Side-chain replacements in an antibody Fv against the vitrin LCCL domain

The target is the LCCL domain of human vitrin. The site is mostly loops, with a few strand residues, and mixes aromatic, aliphatic and polar side chains. All structures and binding outcomes here are computational predictions, not measurements.

Target sequence: TVPQINCDVKAGKIIDPEFIVKCPAGCQDPKYHVYGTDVYASYSSVCGAAVHSGVLDNSGGKILVRKVAGQSGYKGSYSNGVQSLSLPRWRESF

Starting Fv: VH: QVQLVQSGAEVKKPGASVKVSCKAFGYTFTIYGIHWVRQAPGQGLEWVGWILPEIGLTNYAQKFQGRVTMTRDTSISTAYMELSRLRSDDTAVYYCARELIYKTPKTIWGQGTMVTVSS VL: DIQMTQSPSSVSASVGDRVTIACRASESISNDLNWYQQRPGKAPQLLIYAASKLASGVPSRFSGSGSGTDFTLTINSLQPEDFATYYCQQTNSWPYTFGGGTKLEIK

Computed backbone of the complex, before any changes:
């Protein structure tokens, strides 16, 4: 079965480089921090980033996540009801 | 009534250090980055650096690397910028500014802190 | 670091005039450009973000255009409160950098 996670779970806390999780409703809430646009720092909420990118809407659902190399810059934006923030660098992305 | 309130003007001698404070009101301090920008008298704006209060992560302009330290105290919603080994060309107004929020696009700036370095 | 070159450094104009200020980046910054207005003795205030989008509460007589390396700020029908210094800033890459400023003075 696909494990369900909370909106506050960050990609960096999940060790697997590729994983499928189920996101609950409500993850567009700004208390679930998201850093970047389209490619996100792993310090970001998995489910918040899923809403920001448009892969999920605020009702939740299943999402496949693939971790990738970190970037030397992440640009925040407002997308799909989610405000993401800027970060100058992070060691891991997704 | 979101605002940033900075500490008062400082007069320092060359070689000293200065620490400017920036206290946040009316929003959740920890989640938005704080930029520091300075302006020498009659000159343009110069980016000094940035801090993310939640974790203390910083990024400094190369020019200030090694002389500037940005910190914060989340218990009192206050960011700090310390500049060491001051020289006369560090005389400037130092501003803190909250990161742009795109949903209601505006930046919030402190009132500025004049730091004067003179012998 | 990305250098921002602003021109002119100053301009003298009358109320009602149309003024255009240019900003050039040393490498492409996509549309990651802000414009600020600063009145004497005051902190800067955001006018334009993402090259062309108006900040909250900014009058429609202000407009921005451009992408890549060349950007402009246009003020249509100048008002007395528009006499100030204007700065561009790139936000594409850290460290963020500002243009040298354009002082708009009453003729």
């Amino acid at each position: 079965t696909v494990p369900q996670i909370n909106c506050d779970v960050k990609a960096g806390k999940i060790i697997d480089p590729e994983f499928i999780v189920k996101c609950p409703a409500g993850c567009q809430d700004p208390k679930y921090h998201v850093y970047g646009t389209d490619v996100y720092a792993s310090y970001s909420s998995v489910c918040g980033a899923a809403v920001h990118s448009g892969v999920l809407d605020n009702s939740g659902g299943k999402i496949l996540v693939r971790k990738v190399a970190g970037q030397s810059g992440y640009k925040g934006s407002y997308s799909n009801g989610v405000q993401s923030l800027s970060l100058p660098r992070w060691r891991e992305s997704f | 009534q979101v605002q940033l309130v900075q500490s008062g003007a400082e007069v320092k001698k060359p070689g000293a250090s200065v620490k400017v404070s920036c206290k946040a009101f009316g929003y959740t301090f920890t989640i938005y980055g704080i930029h520091w920008v300075r302006q020498a008298p009659g000159q343009g704006l110069e980016w000094v650096g940035w801090i993310l209060p939640e974790i203390g992560l910083t990024n400094y302009a190369q020019k200030f690397q090694g002389r500037v330290t940005m910190t914060r105290d989340t218990s009192i919603s206050t960011a700090y910028m310390e500049l060491s080994r001051l020289r006369s060309d560090d005389t400037a107004v130092y501003y803190c500014a909250r990161e742009l929020i795109y949903k209601t696009p505006k930046t919030i700036w402190g009132q500025g802190t004049m730091v004067t370095v003179s012998s | 670091d990305i250098q921002m070159t602003q021109s002119p450094s100053s301009v003298s104009a009358s109320v009602g005039d149309r003024v255009t200020i240019a900003c050039r980046a040393s490498e492409s910054i996509s549309n990651d450009l802000n414009w600020y207005q600063q009145r004497p003795g005051k902190a800067p205030q955001l006018l334009i973000y993402a090259a062309s989008k108006l900040a909250s509460g900014v009058p429609s007589r202000f407009s921005g255009s451009g992408s890549g390396t060349d950007f402009t700020l246009t003020i249509n029908s100048l008002q007395p409160e528009d006499f100030a210094t204007y700065y561009c800033q790139q936000t594409n890459s850290w460290p963020y950098t500002f243009g040298g400023g354009t002082k708009l003075e009453i003729k």

Numbering is sequential along each chain. Antibody residues carry a VH or VL label, and unlabelled residues belong to the target.

At the start, VH W50, VH L57 and VL W94 gather around target L87 and P88, while VH I55 lies against Y43 and W90. VH Y32 and VH E99 meet L85, the VH CDR3 backbone hydrogen-bonds to Q83, and VL D32 forms a salt bridge with K75.

The first design combines VH I101->T, VH Y102->E and VL T91->D, and predicted binding is stronger than for the starting Fv. VL T91 had no stable contact, whereas the aspartate gives K75 a second acidic partner. VH E102 gives up the tyrosine's packing against G76 and Q83 but adds a hydrogen bond to the Y78 backbone, and VH T101 settles against Q83, which the isoleucine only grazed. Any of these could contribute, and all three carry forward in the current lead.

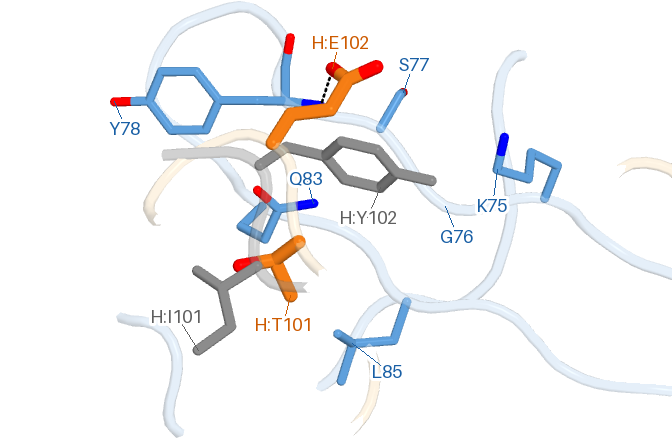
VH Y102->E and VH I101->T near target S77, Y78 and Q83, with old side chains gray, new ones orange and target residues blue. Only one of the repeated predictions is pictured each time, with dashes for its possible hydrogen bonds; a bond that most other predictions lack is treated as absent in the text.

With VH E54->K and VH E102->Q, the design scores level with the current lead, which stays. The lysine loses the glutamate's hydrogen bonds to H33 and Y43 and sits near the like-charged K10. The glutamine keeps the contacts with S77, Y78 and Q83, suggesting that they do not require a negative charge.

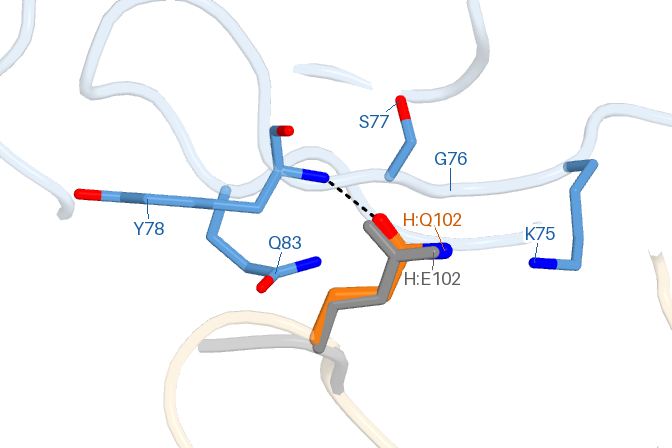
VH E102->Q beside target S77, Y78 and Q83.

Pairing VH E54->D with VH T104->E is predicted to boost binding. The shorter aspartate lets go of H33 but keeps the hydrogen bond to Y43 and rests against that residue. VH position 104 has no lasting contact before or after. A closer fit at Y43 is plausible, though an indirect effect of the added charge cannot be excluded. Both replacements join the current lead.

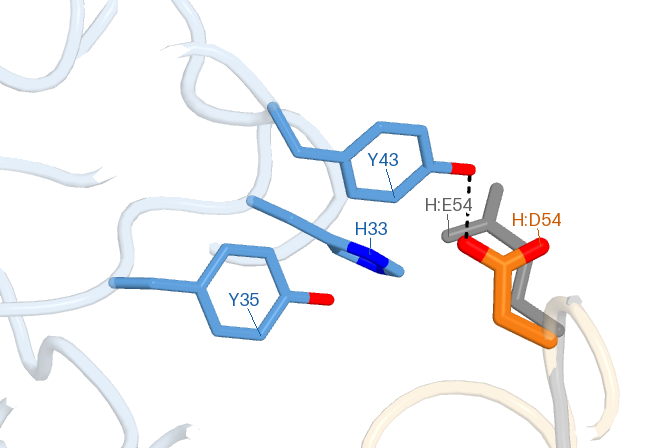
VH E54->D with target H33, Y35 and Y43.

The design carrying VH I31->H and VH K103->W underperforms in silico and is dropped. The histidine keeps H33 and also reaches target K31, while the tryptophan reproduces the lysine's contacts with Y78 and Q83. Elsewhere, VH L57 comes away from L87 and P88, so the new rings may shift how the Fv sits.

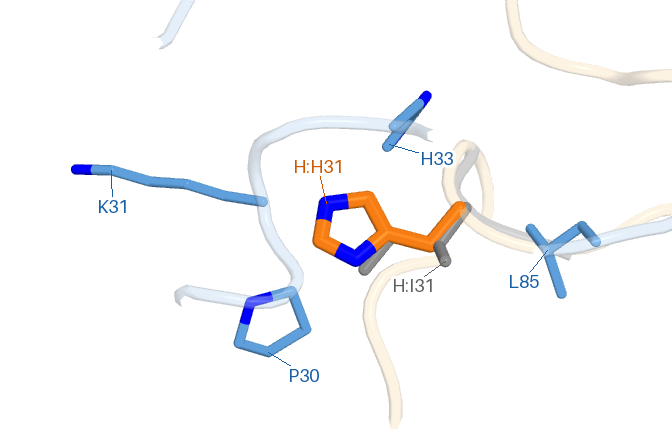
VH I31->H near target P30, K31 and H33.

VH T101->N together with VL D32->E is disfavored by the calculation. Locally little is lost: the asparagine still meets Q83, and the glutamate still pairs with K75. New contacts even form at K75 and S86, but VH W50, VH I55 and VH L57 lose their packing on L87, Y43 and W90, respectively. The polar gains apparently do not cover those hydrophobic losses.

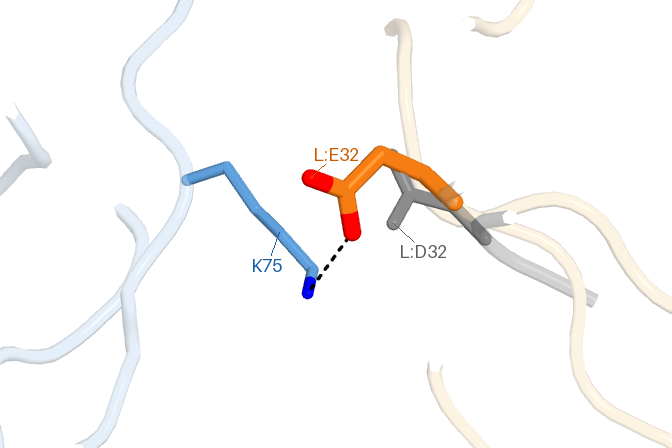
VL D32->E facing target K75.

For VH K103->R with VL D91->T, predicted binding is probably weaker, and the current lead stands. Arginine makes the same contacts as lysine. The restored threonine hydrogen-bonds to K75 where the aspartate made a salt bridge, so the lost charge pair is the likelier cost, though it is not tested alone.

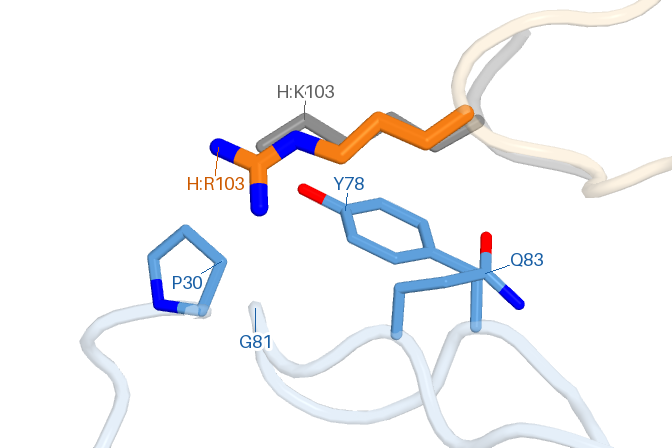
VH K103->R alongside target Y78 and Q83.

Combining VH K103->L and VL D32->F gives a design that scores below the current lead. Leucine preserves the contacts with Y78 and Q83. Phenylalanine lies against K75 but cannot balance its charge as the aspartate did, and VL W94 loses its hydrogen bond to the L87 backbone. This fits a preference for acidic partners around K75.

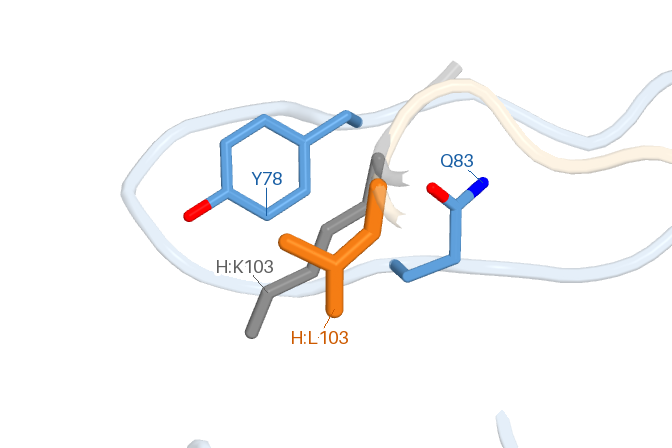
VH K103->L next to target Y78 and Q83.

The replacements VH I55->P, VH K103->P and VL W94->P are predicted to diminish binding sharply. The Fv cannot be placed reliably, so there are no new contacts to interpret. The old residues engaged Y43 and W90, Y78 and Q83, and S86 through P88, respectively. Proline restricts the backbone and lacks an amide hydrogen, so it could disturb any of these patches.

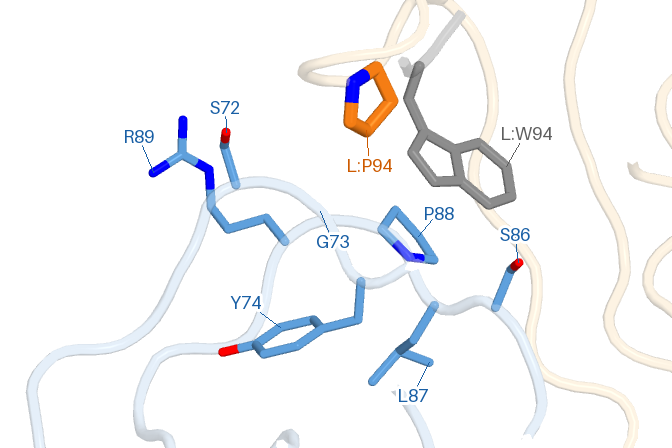
VL W94->P with target S86, L87 and P88.

A design with VH N59->K, VH E99->S and VH T101->Q scores far below the current lead. The lysine still touches P88 and the glutamine Q83, but serine loses both the glutamate's packing on L85 and its hydrogen bond to the S86 backbone. It is presumably too short to reach. VH L57 also separates from P88 and W90, so the cost may be shared.

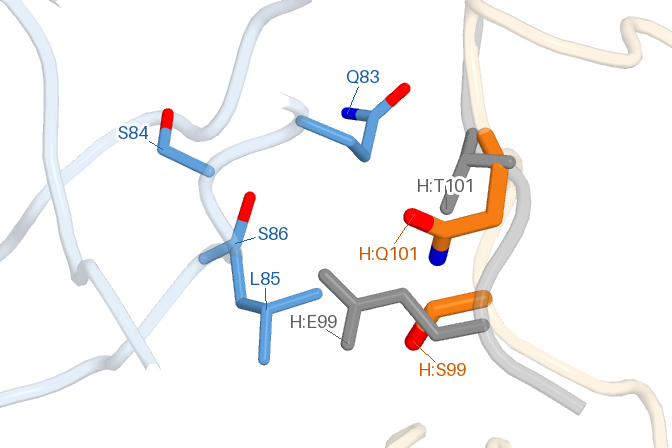
VH T101->Q and VH E99->S near target Q83, L85 and S86.

VH T107->V plus VL Y96->R slightly outperforms the current lead in silico. VH position 107 makes no stable target contact with either side chain, and VL position 96 only brushes S86 in both forms. The contacts do not explain this small gain. Both replacements are carried forward.

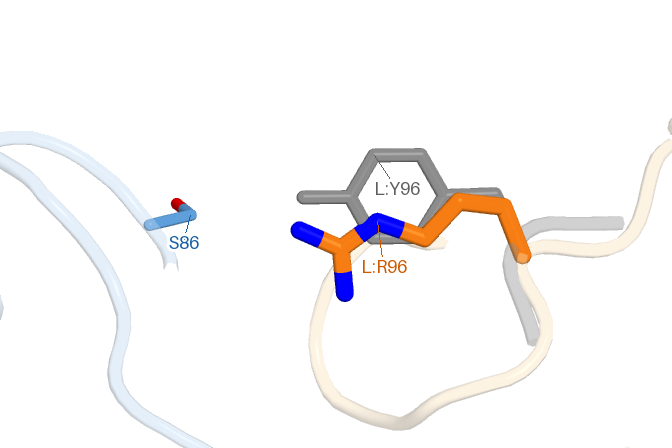
VL Y96->R near target S86.

Making VH D54->E and VH E102->Q leaves predicted binding about the same, so neither is kept. The glutamate hydrogen-bonds to H33 instead of Y43 and lies against both. The glutamine trades the contacts with Y78 for an additional hydrogen bond to Q83. Both positions seem able to find alternative polar partners.

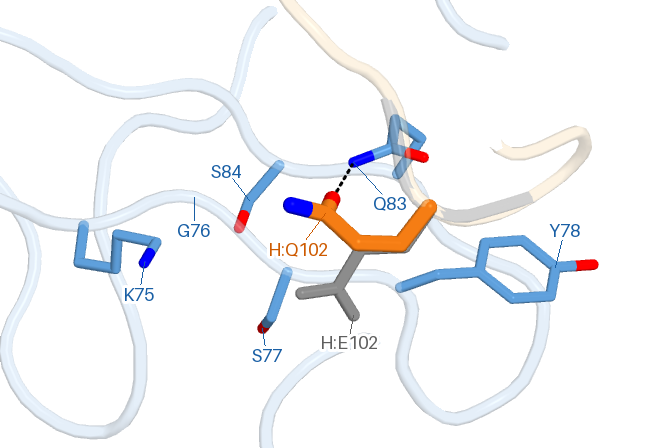
VH E102->Q among target S77, Y78, Q83 and S84.

VH Y32->W with VH N59->L is strongly disfavored by the calculation. Tryptophan keeps L85 and extends to Q83, but leucine hardly reaches P88, where the asparagine was in contact. VH E99 also loses L85, and VH L57 loses L87 and P88. Either replacement could be unsettling the fit along this target loop.

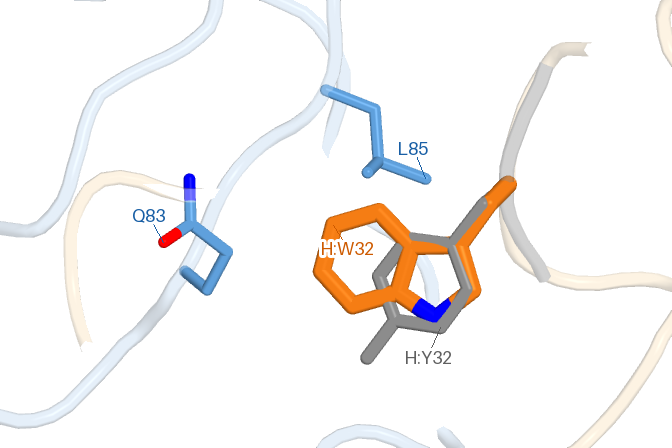
VH Y32->W beside target Q83 and L85.

After VH D54->Y, VH K103->F and VL W94->Y, predicted binding is far weaker. No dependable arrangement of the complex emerges, leaving the cause open. The replacements remove both the aspartate that bonded to Y43 and the tryptophan that covered S86 through P88.

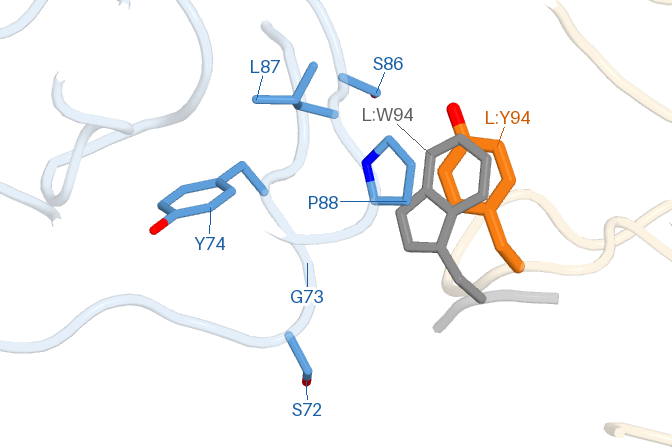
VL W94->Y with target Y74, S86, L87 and P88.

The pair VH K103->L and VL W94->F underperforms by a wide margin in silico. Leucine again retains the lysine's contacts. Phenylalanine still covers S86, L87 and P88, but it has no indole NH, and the hydrogen bond to the L87 backbone disappears. That bond is a plausible cause, although both designs containing VH L103 fare worse, so the leucine may contribute.

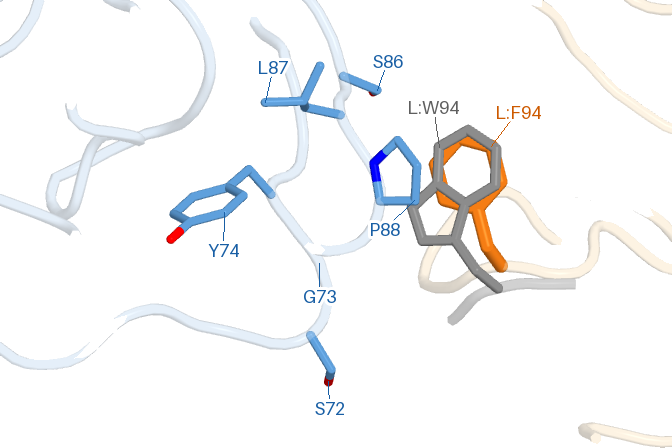
VL W94->F by target S86, L87 and P88.

Together, VH Y32->I, VH E102->N and VL D91->S are predicted to diminish binding greatly. Isoleucine only skims L85, where the tyrosine rested. Asparagine loses S77 and the bond to the Y78 backbone, and serine gives up the salt bridge to K75. Each new side chain is shorter, so lost reach at several points may add to the lost charge pairing.

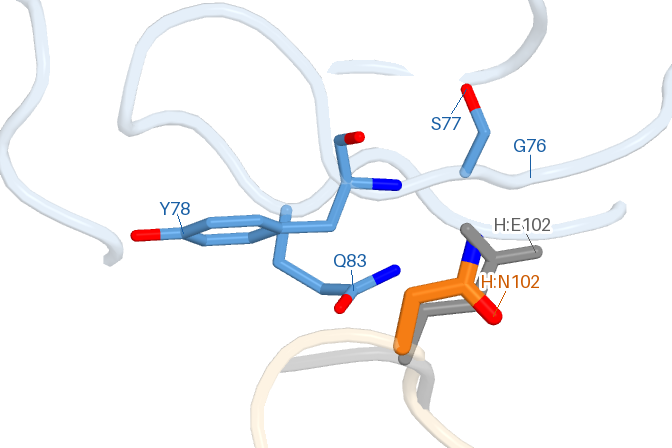
VH E102->N near target G76, S77, Y78 and Q83.

With VL D32->N and VL W94->M, the design scores far below the current lead. Asparagine holds K75 through a hydrogen bond in place of the salt bridge. Methionine keeps only P88, losing the tryptophan's contact with S86 and L87 and its backbone hydrogen bond. A flexible chain seems a poor substitute for the broad ring, though the two effects cannot be separated.

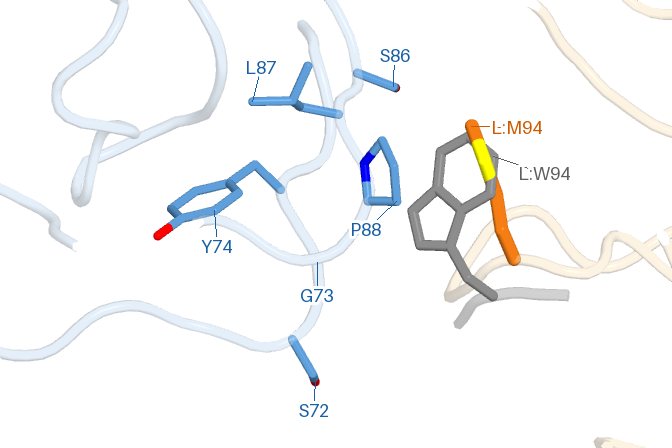
VL W94->M opposite target S86, L87 and P88.

The best design overall therefore carries VH E54->D, VH I101->T, VH Y102->E, VH T104->E, VH T107->V, VL T91->D and VL Y96->R. Its predicted binding is far stronger than that of the starting Fv, and its interface is modelled with moderate confidence.

Final Fv: VH: QVQLVQSGAEVKKPGASVKVSCKAFGYTFTIYGIHWVRQAPGQGLEWVGWILPDIGLTNYAQKFQGRVTMTRDTSISTAYMELSRLRSDDTAVYYCARELTEKEPKVIWGQGTMVTVSS VL: DIQMTQSPSSVSASVGDRVTIACRASESISNDLNWYQQRPGKAPQLLIYAASKLASGVPSRFSGSGSGTDFTLTINSLQPEDFATYYCQQDNSWPRTFGGGTKLEIK

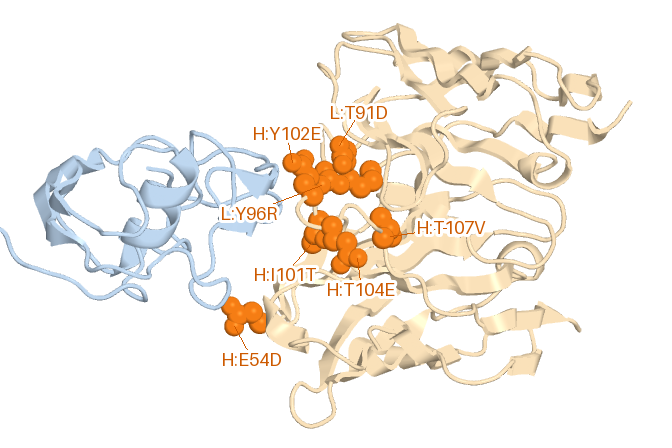
The final complex, with the target pale blue, the Fv pale orange and side chains that differ from the start as orange spheres.

Since the replacements always come in groups, the preferences at single positions are inferences. The predictions favor close coverage of the target loop from L85 to P88. That means tryptophan at VL 94, for packing and a backbone hydrogen bond, and glutamate at VH 99, long enough to reach the S86 backbone. Around them, VH Y32 meets L85, VH W50, VH L57 and VH N59 surround P88, and the aliphatic VH I55 covers Y43 and W90.

They also favor aspartates at VL 32 and VL 91 to pair with K75. Along S77, Y78 and Q83, they favor threonine at VH 101, glutamate or glutamine at VH 102, and a VH CDR3 backbone able to hydrogen-bond to Q83. VH 54 looks more tolerant, with aspartate a suitable partner for Y43, and no design replacing VH K103 scores above its lead.

The calculations disfavor designs that neutralize the partners of K75, replace VL W94, shorten VH E99 or put several prolines into the contact loops. They likewise disfavor larger side chains that gain a local contact while the existing hydrophobic packing comes loose.